User: The target is thiamine pyrophosphokinase from Caenorhabditis elegans (UniProt P30636), and the binder is a nanobody.

Target sequence: MSKKLKPFEILEDSCASVCIWLNGEPTAISNRAENLWNKAKYRVATDGAVNEILKRKSFVEWPHIICGDFDSINKQIDTKNAKVVHLPDQDYTDLSKSVQWCLEQKTLTSWEFENIVVLGGLNGRFDHTMSTLSSLIRFVDSQTPVIVLDSRNLVLAVPTGDSNLDVNLEMTTKMCGIIPIVQKETIVSSIGLKYEMENLALEFGKLISTSNEVTTSQVFLKSSSSLIFSIELENWVYKLDSL

Starting nanobody: EVQLVESGGGLVQPGRSLTLSCAASGFTFSSYYYGWYRQAPGKQRELVAAIYERGYLYQDSVRGRFTISRDNAKNSIYLQMNSLRPEDTALYYCARYTTGHWSSKGFDYWGQGTQVTVSS

A model of the two together, with the target as the first chain:
């Protein structure tokens, strides 16, 4: 059975999403990201993101949830009316803990949402970007997709086996990458890319697919291990709005 | 010393087939990966197909019509081109890879090319 991946649903007005604002890097947040945050059904900020949200108070809604480990007593965070959730486990990253907590809300508090969208995980310190990719792989088999987005990139994990990926061609430059980040040989076949793979062995440090191009709105991927898929977003949103 | 010599090009009618060959010399053939590129007049060179240690890569416009293969005993790479179309008209180059880079600039040596012209 092929798994259906619909990452561009997060950009639709009717999509019910949890939005996680992961950190406060000033260059990580675009107008698109602010719009996604404001329309999210549930807004979750990690403790590292609160100051950047405050700087943008005229443009972004206050979080419903502020979460984190709150280990440092030299920072006092004004949470206002947000619910504070303490996630003290030092064995997991802020993103992994936040995603896990959100997924638990589906059963514990009957939260209803279709996607988890992550902001702020692709910029700043590079080791944090690598940690974001690790968390995507950790949650690759979740029934609720986790998608990371910034001004130029939409990034998700693709599971082992057969996947059909829906792509909104009008929202992308079509430039994409298929990255075998799991530490083993990954055999990939594809339909819907400019450079099609036929049982091609990919492996980080040997062969990866960069500068590929999506050619259709449905991309089939067959993979022997989980992959990171990245696609470059088109900057035309302002052009369409200005018509 | 390193040489890649393409052959097998020509003028053919649409719907017909050609087999391109690339004879390699001056290095240990089995230590590398290979690809076919093409360049149409006024266009940039583009990757058509590549053969790696395991698996293949094909440009979507040729998938199902073209097949890349290699023969280590003959130090040769082939491109079987079936159902040729006028838009396949180009100078075809055999290329050698030393890295896993597969963009139009991913090879370190190439031949002089062989012309394929598909015309009625």

What does the site look like?

Expert: It is a patch of strands and loops where the target's hydrophobic Tyr195, Leu200 and Leu207 lie among the charged Glu185, Lys194, Glu196 and Glu198. The nanobody meets it with CDR2, CDR3 and some framework residues. Numbering is sequential along each chain, with no antibody scheme. Every structure and binding outcome here is a computed prediction, not a measurement.

User: Does H101N make the binder–target association less stable?

Expert: No, predicted stability is about the same. His101, in the binder's CDR3, has no steady contact, and asparagine only grazes the target's Leu207 and Thr210. Its neighbours Trp102 and Ser103 pick up contacts to no clear benefit. The starting sequence remains the working design.

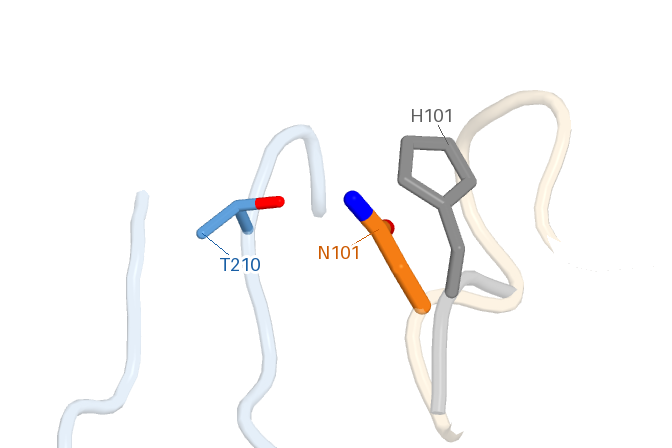
H101N, with the old side chain in gray, the new one in orange and the target's Thr210 in blue. In every panel, a dashed line is a polar contact in that particular model; the discussion ignores those that don't recur across predictions.

User: True or false: G55N would cost the binder some of its binding to the target.

Expert: True, a large loss is predicted, and the substitution is dropped. Gly55 in CDR2 lightly brushes the target's Glu198, Asn199 and Leu200. With asparagine, the nanobody cannot be placed reliably. The position may lack room for a side chain, or need a backbone shape that glycine adopts easily.

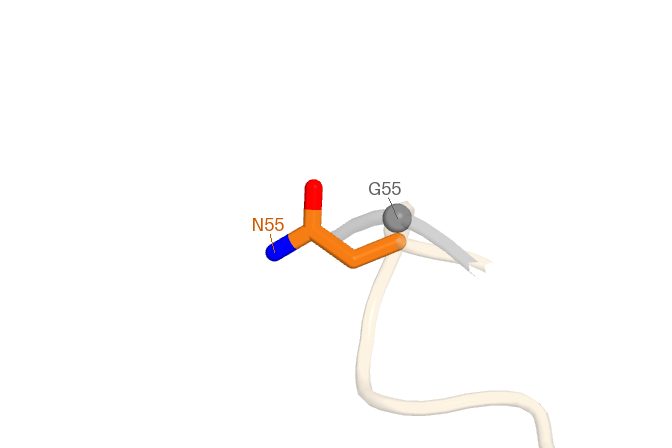
G55N, with the old binder laid onto the new pose.

User: What's the likely effect of R54L?

Expert: Likely a large loss in predicted binding, so arginine stays. Arg54 in CDR2 forms a salt bridge with the target's Glu185, rests against Ile187 and Ala201, and shares a backbone hydrogen bond with Ala201. The leucine design has no dependable modelled arrangement, perhaps because an uncharged side chain cannot pair with the glutamate.

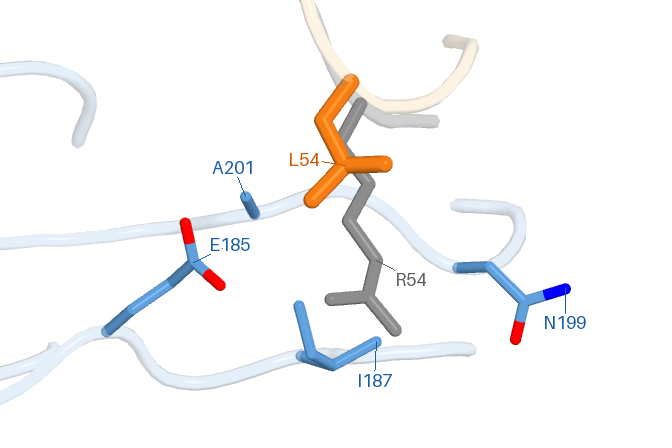
R54L with the target's Glu185, Ile187, Asn199 and Ala201.

User: Does H101T reduce binding to the target?

Expert: No, predicted binding holds. Unlike histidine, threonine settles against the target's Ile208. Elsewhere, the binder's Glu46 gains a salt bridge to target Lys194, while its Arg54 loses touch with target Ile187. These shifts bring no net advantage, and the working design is unchanged.

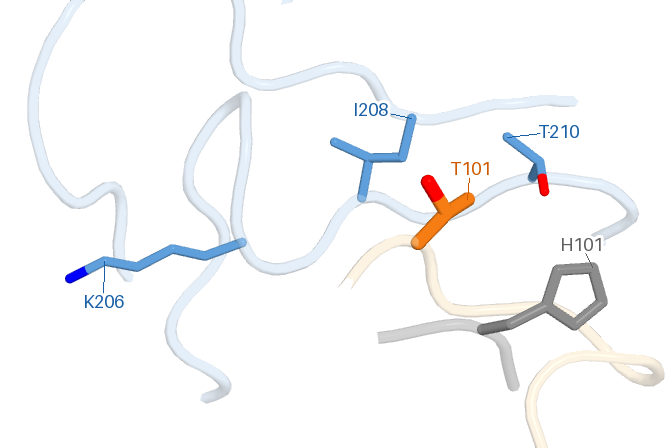
H101T with the target's Lys206, Ile208 and Thr210.

User: Verdict on H101S?

Expert: Slightly beneficial, by prediction. Serine makes a hydrogen bond to the target's Thr210 that histidine, asparagine and threonine do not. Its small, unbranched side chain may position a hydroxyl more freely than threonine can. H101S enters the working design.

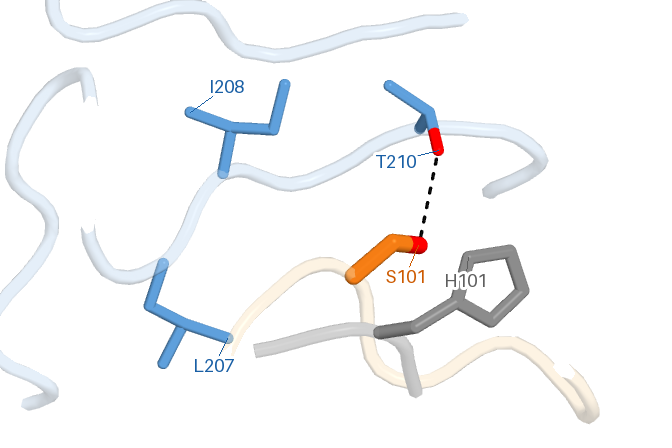
H101S with the target's Leu207, Ile208 and Thr210.

User: Does R54M weaken binding?

Expert: Yes, modelled binding falls sharply, and methionine is set aside. It preserves arginine's packing against the target's Ile187 and Ala201, along with the backbone bond, but loses the salt bridge to Glu185. Some contacts elsewhere also go, including binder Trp102 against target Tyr195. Packing alone seems unable to replace the positive charge.

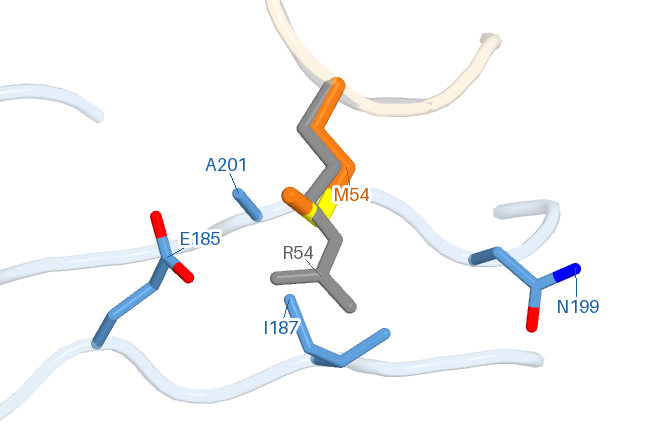
R54M with the target's Glu185, Ile187, Asn199 and Ala201.

User: Does R54K make the association less stable?

Expert: No, the association is predicted to become more stable. Lysine keeps the salt bridge to the target's Glu185 and both interactions with Ala201, and now lies against Glu185 instead of Ile187. This supports a need for positive charge, which lysine may present more snugly. R54K joins H101S in the working design.

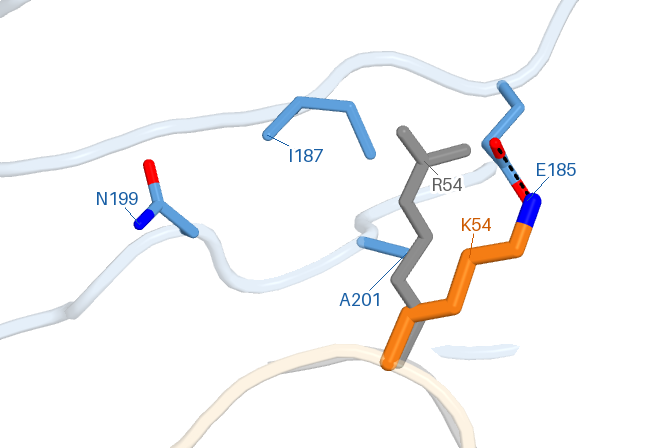
R54K with the target's Glu185, Ile187, Asn199 and Ala201.

User: True or false: Y52W would cost the binder some binding.

Expert: True, the computed loss is large. Tyr52 in CDR2 sits against the target's Leu200 and Leu207, whereas the tryptophan design yields no trustworthy placement. Tryptophan is also hydrophobic, so its bulkier double ring may be the problem. Tyrosine stays.

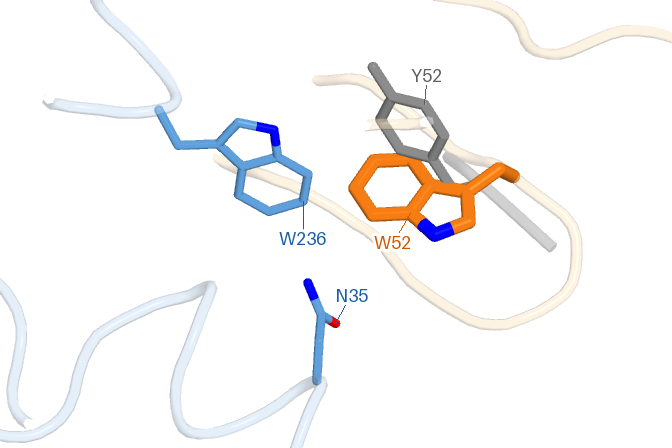
Y52W, with the old binder laid onto the new pose and the target's Asn35 and Trp236 drawn.

User: What's the likely effect of Y52M together with S103A?

Expert: Likely no real change in predicted binding. Methionine covers the same two target leucines as tyrosine, suggesting that a flexible hydrophobic chain can stand in for the ring. Position 103 in CDR3 has no steady contact before or after, and the binder's Gly55 gains a backbone hydrogen bond with target Asn199. Neither substitution is carried forward.

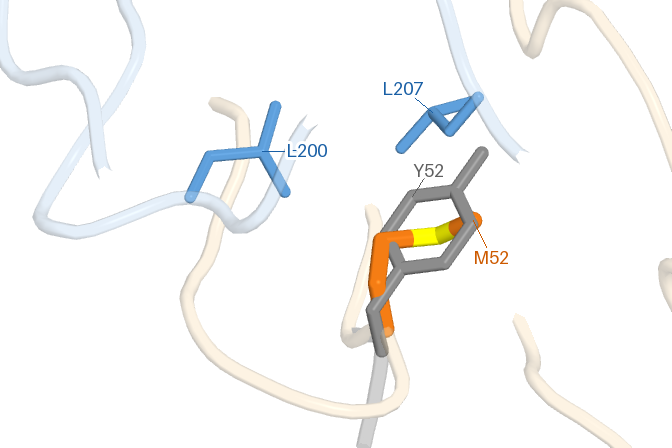
Y52M with the target's Leu200 and Leu207.

User: Does Y58R reduce binding to the target?

Expert: No, binding is expected to hold. This CDR2 position keeps its backbone hydrogen bond with the target's Glu196, and trades tyrosine's contact with Glu198 for packing and a salt bridge with Glu196. However, the binder's framework Arg63, which already pairs with that glutamate, loses some contacts. Gains and losses may cancel, and the working design keeps Tyr58.

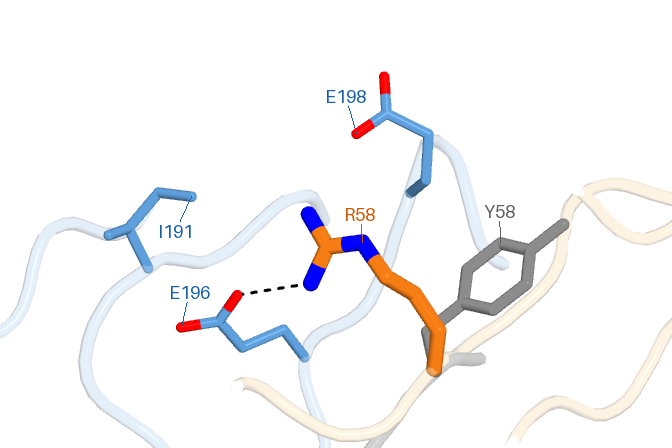
Y58R with the target's Ile191, Glu196 and Glu198.

User: Verdict on Q59T with S103P?

Expert: Beneficial, according to the prediction. Gln59 in CDR2 leans on the target's Lys194 and Tyr195, while threonine hydrogen-bonds to Lys194. The binder's Asp60 gains a salt bridge to that lysine, its Leu57 reaches target Met197, and its Trp102 hydrogen-bonds to the backbone of target Thr210. Pro103, like serine, makes no steady contact, though it might stiffen CDR3. The credit cannot be divided, and both substitutions enter the working design.

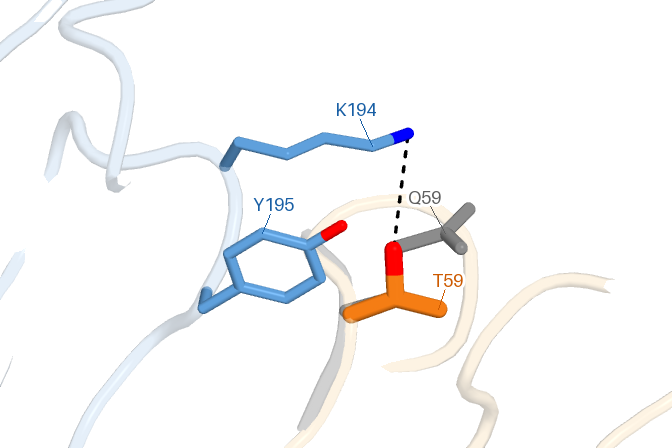
Q59T with the target's Lys194 and Tyr195.

User: Does Y58N with W102A weaken binding?

Expert: Yes, predicted binding is far weaker, and neither is kept. Trp102 in CDR3 spreads across the target's Tyr195, Met197, Leu207 and Ser209 and bonds to the Thr210 backbone, whereas alanine merely skims Thr210. The binder's Asn58 retains the backbone bond to target Glu196. Losing the broad ring is the likelier cause, although this pair does not isolate it.

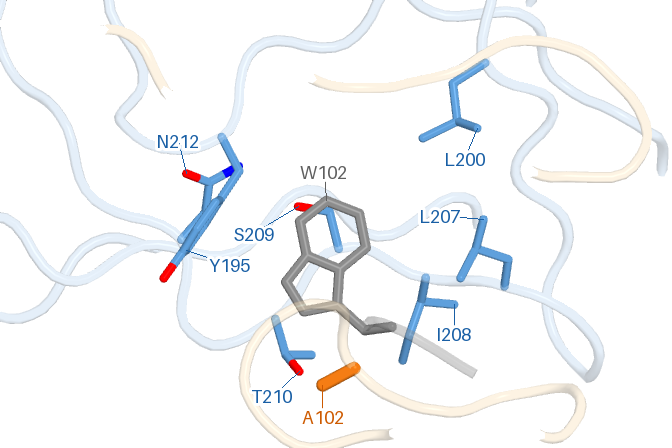
W102A with target residues including Tyr195, Leu207, Ser209 and Thr210.

User: Does T59I make the association less stable?

Expert: No, computed stability is about the same. Isoleucine rests against the target's Lys194 without threonine's hydrogen bond, and the binder's Asp60 loses its salt bridge there. New packing by the binder's Trp102 and Pro103, against target Thr210 and Tyr195 respectively, may compensate, or those polar links may contribute little. The working design keeps Thr59.

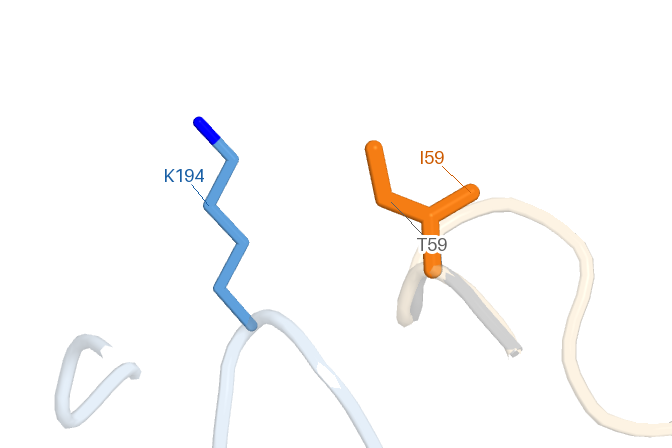
T59I with the target's Lys194.

User: True or false: W102T would cost the binder some binding.

Expert: True, a loss of binding is predicted. Threonine hydrogen-bonds to both the backbone and side chain of the target's Thr210, and the binder's Gly100 gains backbone bonds with target Lys206 and Ile208. These apparently cannot replace tryptophan's cover over the largely hydrophobic patch around Tyr195, Met197 and Leu207. Trp102 stays.

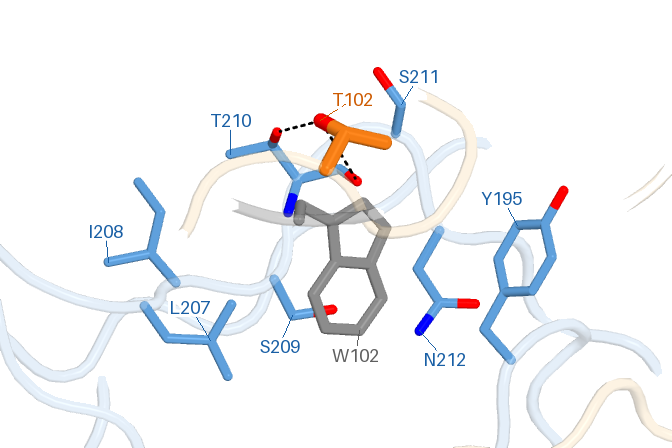
W102T with target residues including Tyr195, Leu207, Ile208, Ser209 and Thr210.

User: What's the likely effect of G55V?

Expert: Likely a large loss in modelled binding, so glycine stays. Where Gly55 fits beside the target's Glu198 to Leu200, valine leaves no credible complex from which to read contacts. A polar and a hydrophobic replacement both fare badly, which points to limited space or backbone geometry.

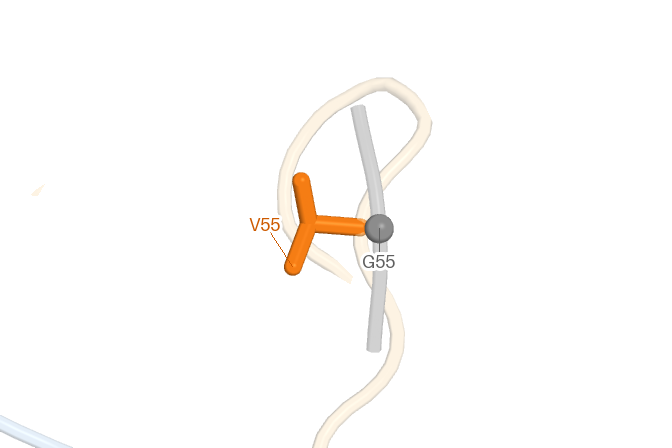
G55V, with the old binder laid onto the new pose.

User: Which design is best overall?

Expert: The one carrying R54K, Q59T, H101S and S103P, which is predicted to bind far better than the start, with a confidently modelled interface.

Final sequence: EVQLVESGGGLVQPGRSLTLSCAASGFTFSSYYYGWYRQAPGKQRELVAAIYEKGYLYTDSVRGRFTISRDNAKNSIYLQMNSLRPEDTALYYCARYTTGSWPSKGFDYWGQGTQVTVSS

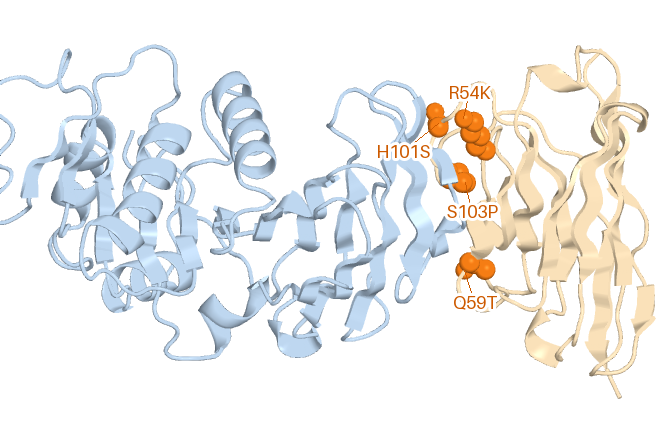
The whole final complex, with the target in pale blue, the binder in pale orange and the side chains that differ from the start as orange spheres.

User: What does this target want from a binder?

Expert: The predictions favor a binder whose positions 54, 56, 58 and 60 pair backbone to backbone with the target's Ala201, Glu198, Glu196 and Lys194. Along that stretch, they favor a positive charge at 54 facing target Glu185, with lysine ahead of arginine, and glycine at 55. Nearby, position 52 suits tyrosine, or apparently methionine, against target Leu200 and Leu207. The binder's Leu47 and Leu57 add packing against target Tyr195, and its Arg63 pairs with target Glu196.

In CDR3, they favor tryptophan at 102 over the hydrophobic patch and, slightly, serine at 101. Thr59 and Pro103 help as a pair, although 59 also accepts isoleucine, and 58 accepts arginine. They argue against an uncharged hydrophobic residue at 54, a side chain at 55, tryptophan's bulk at 52 and a small residue at 102.